A binding site built largely from helices poses a problem of mixed chemistry: nonpolar side chains lie among charged and amide-bearing ones, and a binder must cover the former without stranding the latter away from water or a partner. Here such a site, on prefoldin subunit beta from Thermoplasma volcanium, was paired with variants of an antibody Fv. All structures and effects on binding described here were computed, not measured.

Target sequence: MVEPNISSYLQNQLKQAQELEENIEKIATQRYQLDLSLKEIEKTLQELNKIDDKTPVYRSIGSILYKVDDKKKLIDELEEQLELTKIRINTLDKQQKSLEEKYKELQAAIRERYNQDNKKGAVS

Starting Fv: VH: EVQLVESGAEVKKPGSSVKVSCKASGYSKSVYIIHWVRQAPGQGLEWMGGIDTILGVAYYAQKFQGRVTITADESTSTAYMELSSLRSEDTAVYYCARGPRQSSSGLDVWGQGTTVTVSS VL: QSALTQPASVSGSLGQSVTISCTGTSSDVGNLKGVSWYQQHPGKAPNLMIYETTRASGVSNRFSGSKSGNTASLTISGLQAEDEADYYCSSWAGPFKVVFGGGTKLTVL

The prefixes H: and L: mark the binder's heavy and light chains, each numbered sequentially rather than by an antibody scheme; unprefixed residues belong to the target. Each step was compared with the reference, the best design up to that point.

Step 1 changed H:aspartate 52 to leucine and H:isoleucine 54 to leucine, and the modelled interface improved. The starting Fv could not be placed reliably, whereas now H:Leu52 rested on Leu14 and H:Leu54 lay against Gln107, Ile110 and Arg111. Removing a carboxylate from beside Leu14 plausibly helped, but neither substitution was tested alone. Both were carried forward.

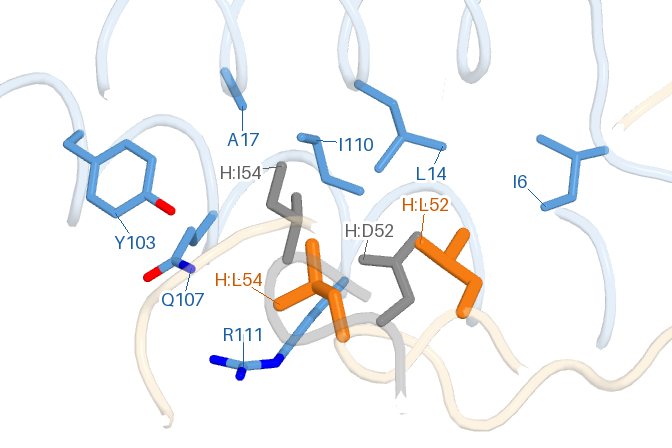
H:Leu52 and H:Leu54 near Leu14, Gln107, Ile110 and Arg111, with old side chains gray, new ones orange and target residues blue. In every panel, a dashed line is a polar contact in that particular model; the text follows the consensus of the predictions, so the two can differ.

Step 2, H:leucine 55 to valine, was predicted to weaken binding. The leucine had contacted Ile110, Arg111 and Tyr114; with valine, no dependable binding orientation emerged. The shorter side chain may have failed to reach across this patch.

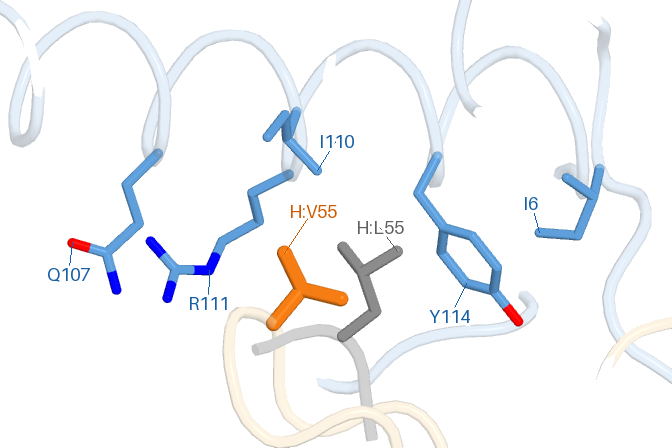
H:leucine 55 to valine, near Ile110, Arg111 and Tyr114.

In step 3, H:serine 30 to proline was predicted to be neutral. A hydrogen bond to Glu21 gave way to glancing contact with Tyr103 and Gln107, while H:Lys29 settled against Glu21, perhaps compensating. The reference kept serine.

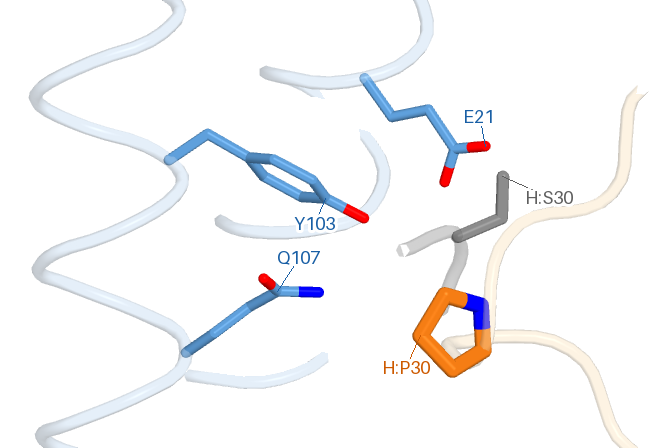
H:serine 30 to proline, with Glu21, Tyr103 and Gln107.

Step 4 converted H:valine 57 to alanine, which was predicted to be beneficial and entered the reference. Both residues touched Pro4 and Tyr114, but H:Tyr59 now met Glu3 and L:Phe96 met Gln11, although backbone hydrogen bonds to Gln18 and Gln107 were lost. A lone methyl group may have let neighboring residues sit closer to the target's N-terminal segment.

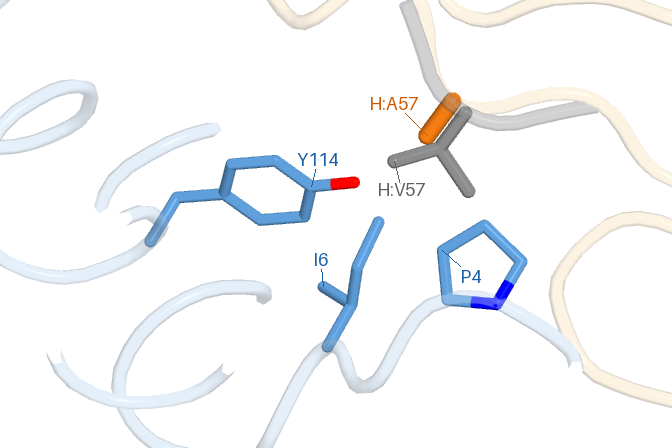
H:valine 57 to alanine, beside Pro4, Ile6 and Tyr114.

With H:leucine 55 to tyrosine in step 5, the modelled interface deteriorated sharply. The leucine's fit against Ile110, Arg111 and Tyr114 gave way to an uncertain placement of the whole Fv, suggesting that a rigid, hydroxyl-bearing ring was hard to accommodate.

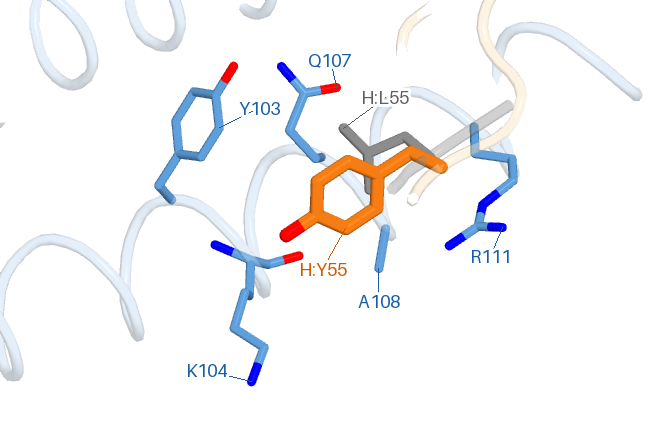
H:leucine 55 to tyrosine near Gln107 and Arg111, with the old binder overlaid on the new pose.

Step 6, H:glutamine 102 to phenylalanine, was predicted to strengthen binding. Glutamine had only grazed Gln11, whereas the ring lay on Leu14 and Lys15, probably burying the leucine and the lysine's hydrocarbon stem. H:Lys29 also gained a salt bridge to Glu25, and H:Val31 a backbone hydrogen bond to Gln18. This variant became the reference.

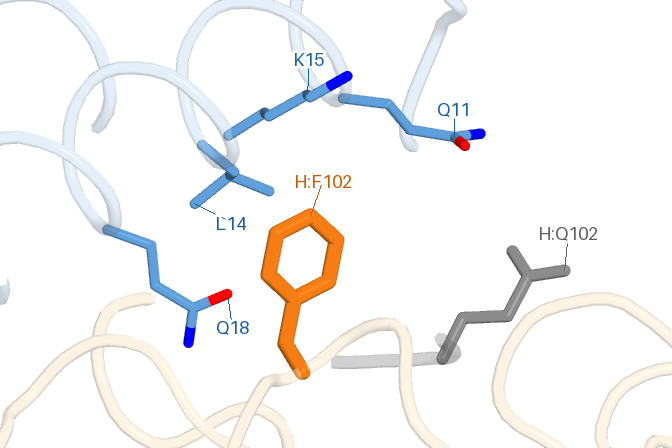
H:glutamine 102 to phenylalanine near Leu14 and Lys15, with the old binder overlaid on the new pose.

Step 7 changed H:proline 100 to leucine, with a neutral predicted effect. Marginal contact with Gln18 became a backbone hydrogen bond, but H:Arg101 lost its salt bridge to Glu22. Gain and loss apparently cancelled, and proline stayed.

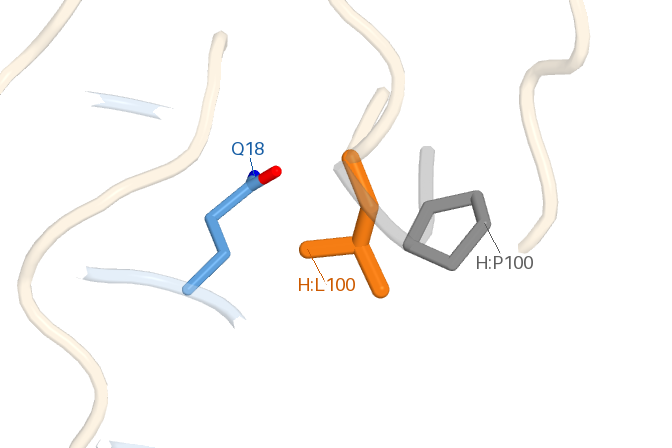
H:proline 100 to leucine near Gln18, with the old binder overlaid on the new pose.

In step 8, H:tyrosine 59 to arginine was predicted to be deleterious. Arginine kept the hydrogen bond to the Pro4 backbone and added a salt bridge to Glu3, but gave up Ile6, and the H:Arg101 bridge to Glu22 disappeared. The new ion pair seemingly could not repay those losses.

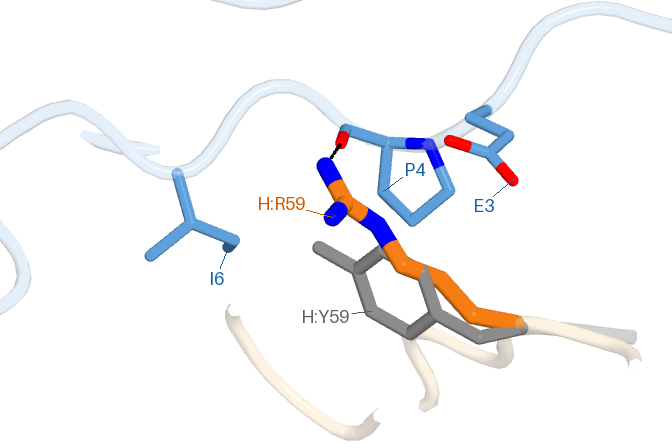
H:tyrosine 59 to arginine, with Glu3, Pro4 and Ile6.

Step 9 combined H:leucine 52 to tryptophan with L:phenylalanine 96 to tryptophan, and the modelled interface deteriorated greatly. Both indoles kept the earlier partners, and H:Trp52 added Ile6, yet H:Lys29 left Glu21 and Glu25 and H:Val31 left Leu14. Added bulk may have displaced their loop, though neither substitution could be blamed individually.

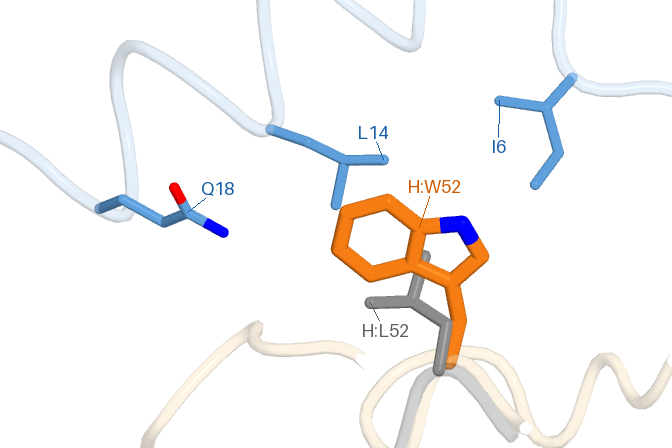
H:leucine 52 to tryptophan, near Ile6, Leu14 and Gln18.

Step 10, H:arginine 101 to glutamate, was predicted to be neutral and was not kept. Arginine had lain along Gln18 and paired with Glu22; glutamate merely brushed Lys15 and Gln18. H:Tyr32 took up contacts with both Gln18 and Glu22, which may have cushioned the charge reversal.

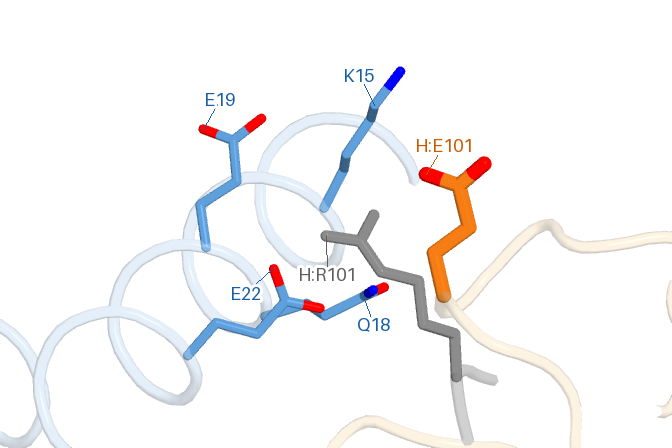
H:arginine 101 to glutamate, with Lys15, Gln18 and Glu22.

Changing H:arginine 101 to phenylalanine in step 11 was predicted to weaken binding. The residue abandoned Gln18 and Glu22 for Ile6, Gln11 and Leu14, while H:Lys29 lost its bridge to Glu25. Since glutamate had been tolerated, rearrangement around the ring was a likelier cause than the missing positive charge.

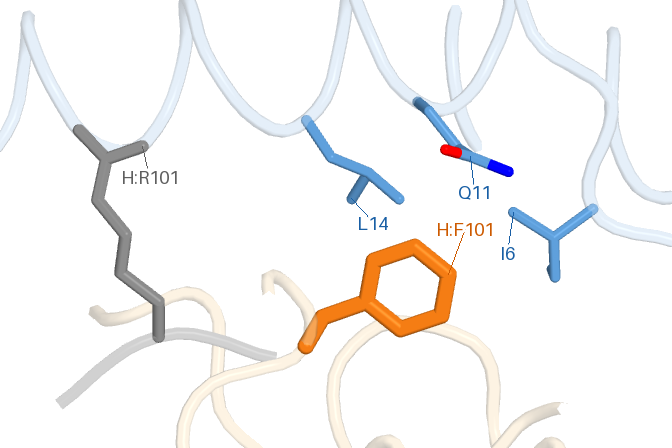
H:arginine 101 to phenylalanine near Ile6, Gln11 and Leu14, with the old binder overlaid on the new pose.

Step 12, H:leucine 52 to isoleucine, left predicted binding essentially unchanged. The side chain traded Leu14 for Ile6, and H:Lys29 traded Glu25 for Glu100, exchanges of like for like that probably balanced. The reference retained leucine.

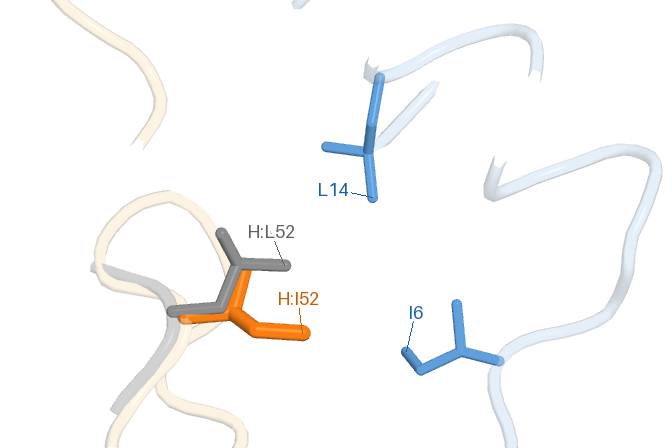
H:leucine 52 to isoleucine, beside Ile6 and Leu14.

Step 13 paired H:serine 30 to phenylalanine with H:leucine 55 to isoleucine, a combination predicted to be neutral. The Fv shifted, and H:Phe30 covered Glu21, Ile24 and Tyr103 in place of a backbone hydrogen bond to Glu21. H:Ile55 kept Tyr114 but lost Leu14, Ile110 and Arg111. One substitution may have offset the other; neither was retained.

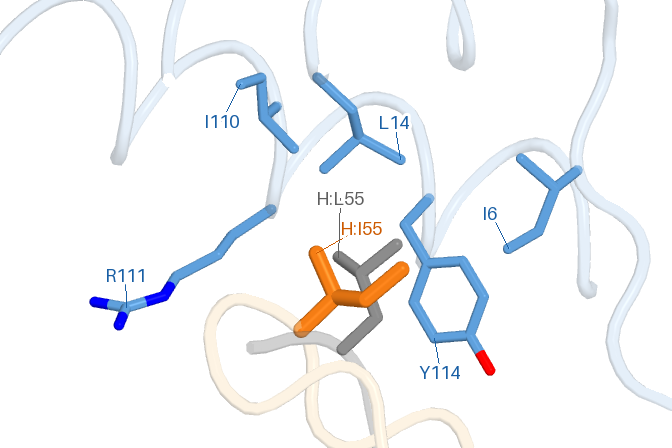
H:leucine 55 to isoleucine, near Leu14, Ile110 and Tyr114.

Step 15 is best read alongside step 14, since each enlarged a nonpolar residue touching Leu14. In step 14, H:phenylalanine 102 to tryptophan was predicted to be deleterious. The indole held Leu14 and exchanged Lys15 for Gln11, but L:Phe96 lost Ile6 and L:Lys97 lost its salt bridge to Glu3. The larger ring may have nudged the light chain away.

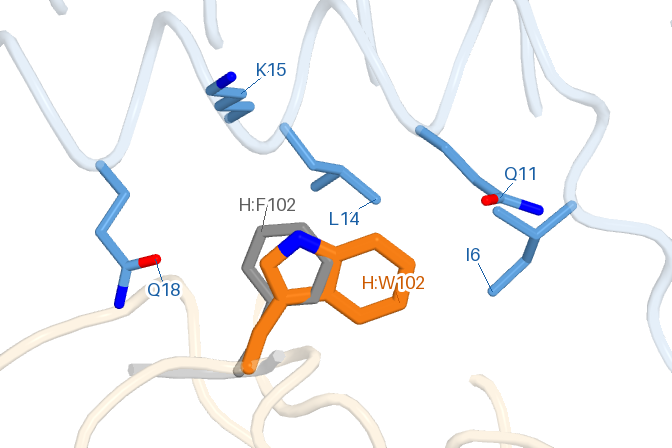
H:phenylalanine 102 to tryptophan, with Gln11, Leu14 and Lys15.

Step 15 applied H:leucine 55 to tyrosine to the updated reference and was predicted to weaken binding severely. Leucine had nestled among Leu14, Ile110, Arg111 and Tyr114, whereas tyrosine again left the orientation unresolved, even with H:Phe102 present.

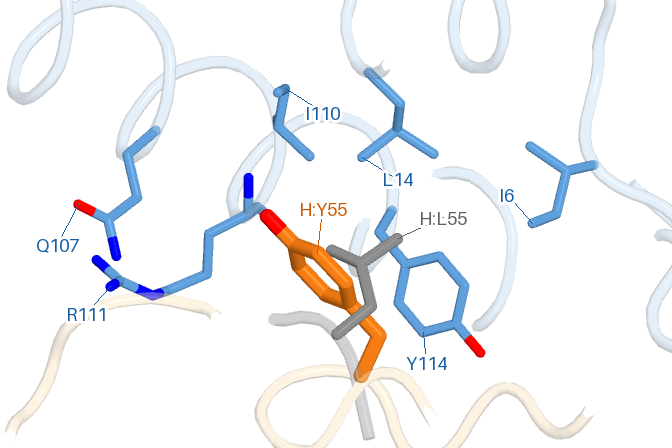
H:leucine 55 to tyrosine, near Leu14, Ile110, Arg111 and Tyr114.

In step 16, H:proline 100 to tyrosine was predicted to be neutral. Proline had scarcely reached Gln18, while tyrosine lay against Gln18 and Glu22 and hydrogen-bonded to Gln18 and Glu21. However, H:Arg101 lost Gln18 and H:Phe102 lost Lys15, so contact was perhaps mostly redistributed. The reference stood.

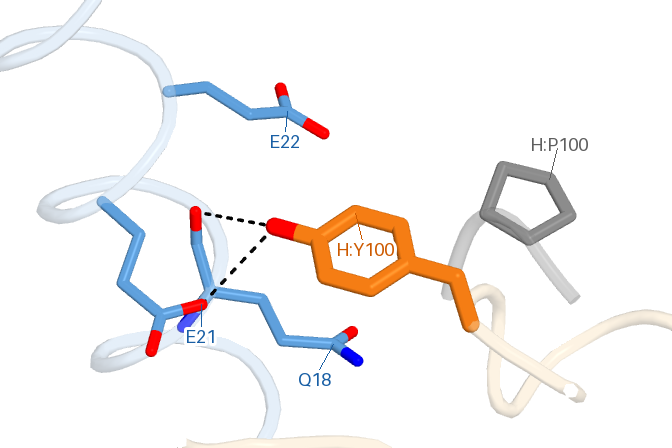
H:proline 100 to tyrosine, with Gln18, Glu21 and Glu22.

Step 17 changed H:glycine 106 to leucine, and the modelled interface deteriorated. Neither residue touched the target consistently, so direct contacts did not explain the result. H:Val31 lost Leu14 and Ala17, possibly because replacing the small, flexible glycine reshaped the loops.

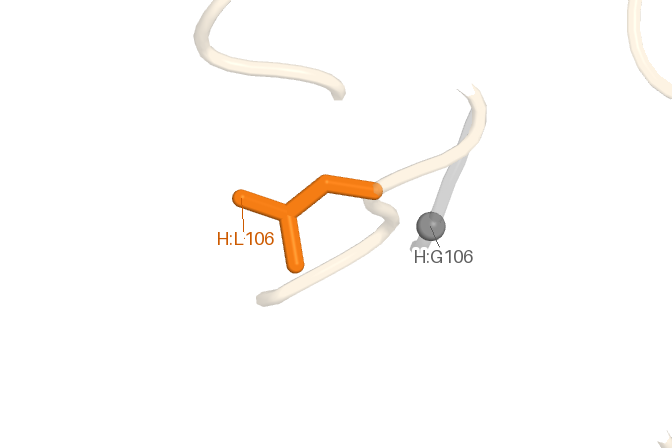
H:glycine 106 to leucine, with no target residue near enough to show.

Step 18 joined H:lysine 29 to arginine with H:alanine 57 to tryptophan and was predicted to be strongly deleterious. Lysine had engaged Glu21 and Glu25, and alanine Pro4 and Tyr114, but the variant had no trustworthy placement. Crowding by H:Trp57 would fit the earlier preference for alanine over valine, although the two effects were not separated.

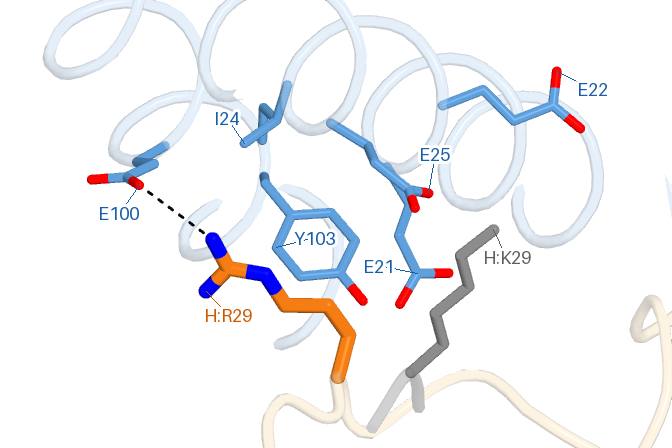
H:lysine 29 to arginine, near Glu21, Glu25 and Tyr103.

The best design overall was the reference established in step 6, carrying H:Leu52, H:Leu54, H:Ala57 and H:Phe102. It ranked far above the start, and its interface was predicted with moderate confidence.

Final Fv: VH: EVQLVESGAEVKKPGSSVKVSCKASGYSKSVYIIHWVRQAPGQGLEWMGGILTLLGAAYYAQKFQGRVTITADESTSTAYMELSSLRSEDTAVYYCARGPRFSSSGLDVWGQGTTVTVSS VL: QSALTQPASVSGSLGQSVTISCTGTSSDVGNLKGVSWYQQHPGKAPNLMIYETTRASGVSNRFSGSKSGNTASLTISGLQAEDEADYYCSSWAGPFKVVFGGGTKLTVL

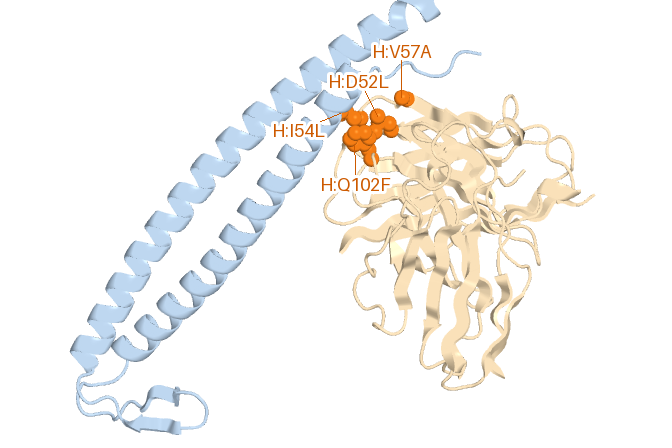
The final complex, with the target pale blue, the binder pale orange and side chains differing from the start as orange spheres.

Taken together, the predictions favored a closely fitted nonpolar center. Medium-sized aliphatic side chains, H:Val31, H:Leu52, H:Leu54 and H:Leu55, covered the surface spanning Leu14, Ile110 and Tyr114. A small residue, H:Ala57, suited the space by Pro4. Single aromatic rings flanked this center: H:Phe102 on Leu14 and Lys15, H:Tyr59 on the N-terminal loop, and L:Phe96 on Ile6 and Gln11.

Around the edge, the favored model paired H:Lys29 with Glu25, H:Glu74 with Arg111, L:Lys97 with Glu3 and H:Arg101 with Glu22, although the last was dispensable. The predictions disfavored valine or tyrosine in place of H:Leu55, arginine for H:Tyr59, phenylalanine for H:Arg101, tryptophan for H:Phe102, leucine for H:Gly106, and both double substitutions containing tryptophan. Extra bulk or new contacts were not enough by themselves; the models generally preferred side chains that filled their own space while leaving their neighbors engaged.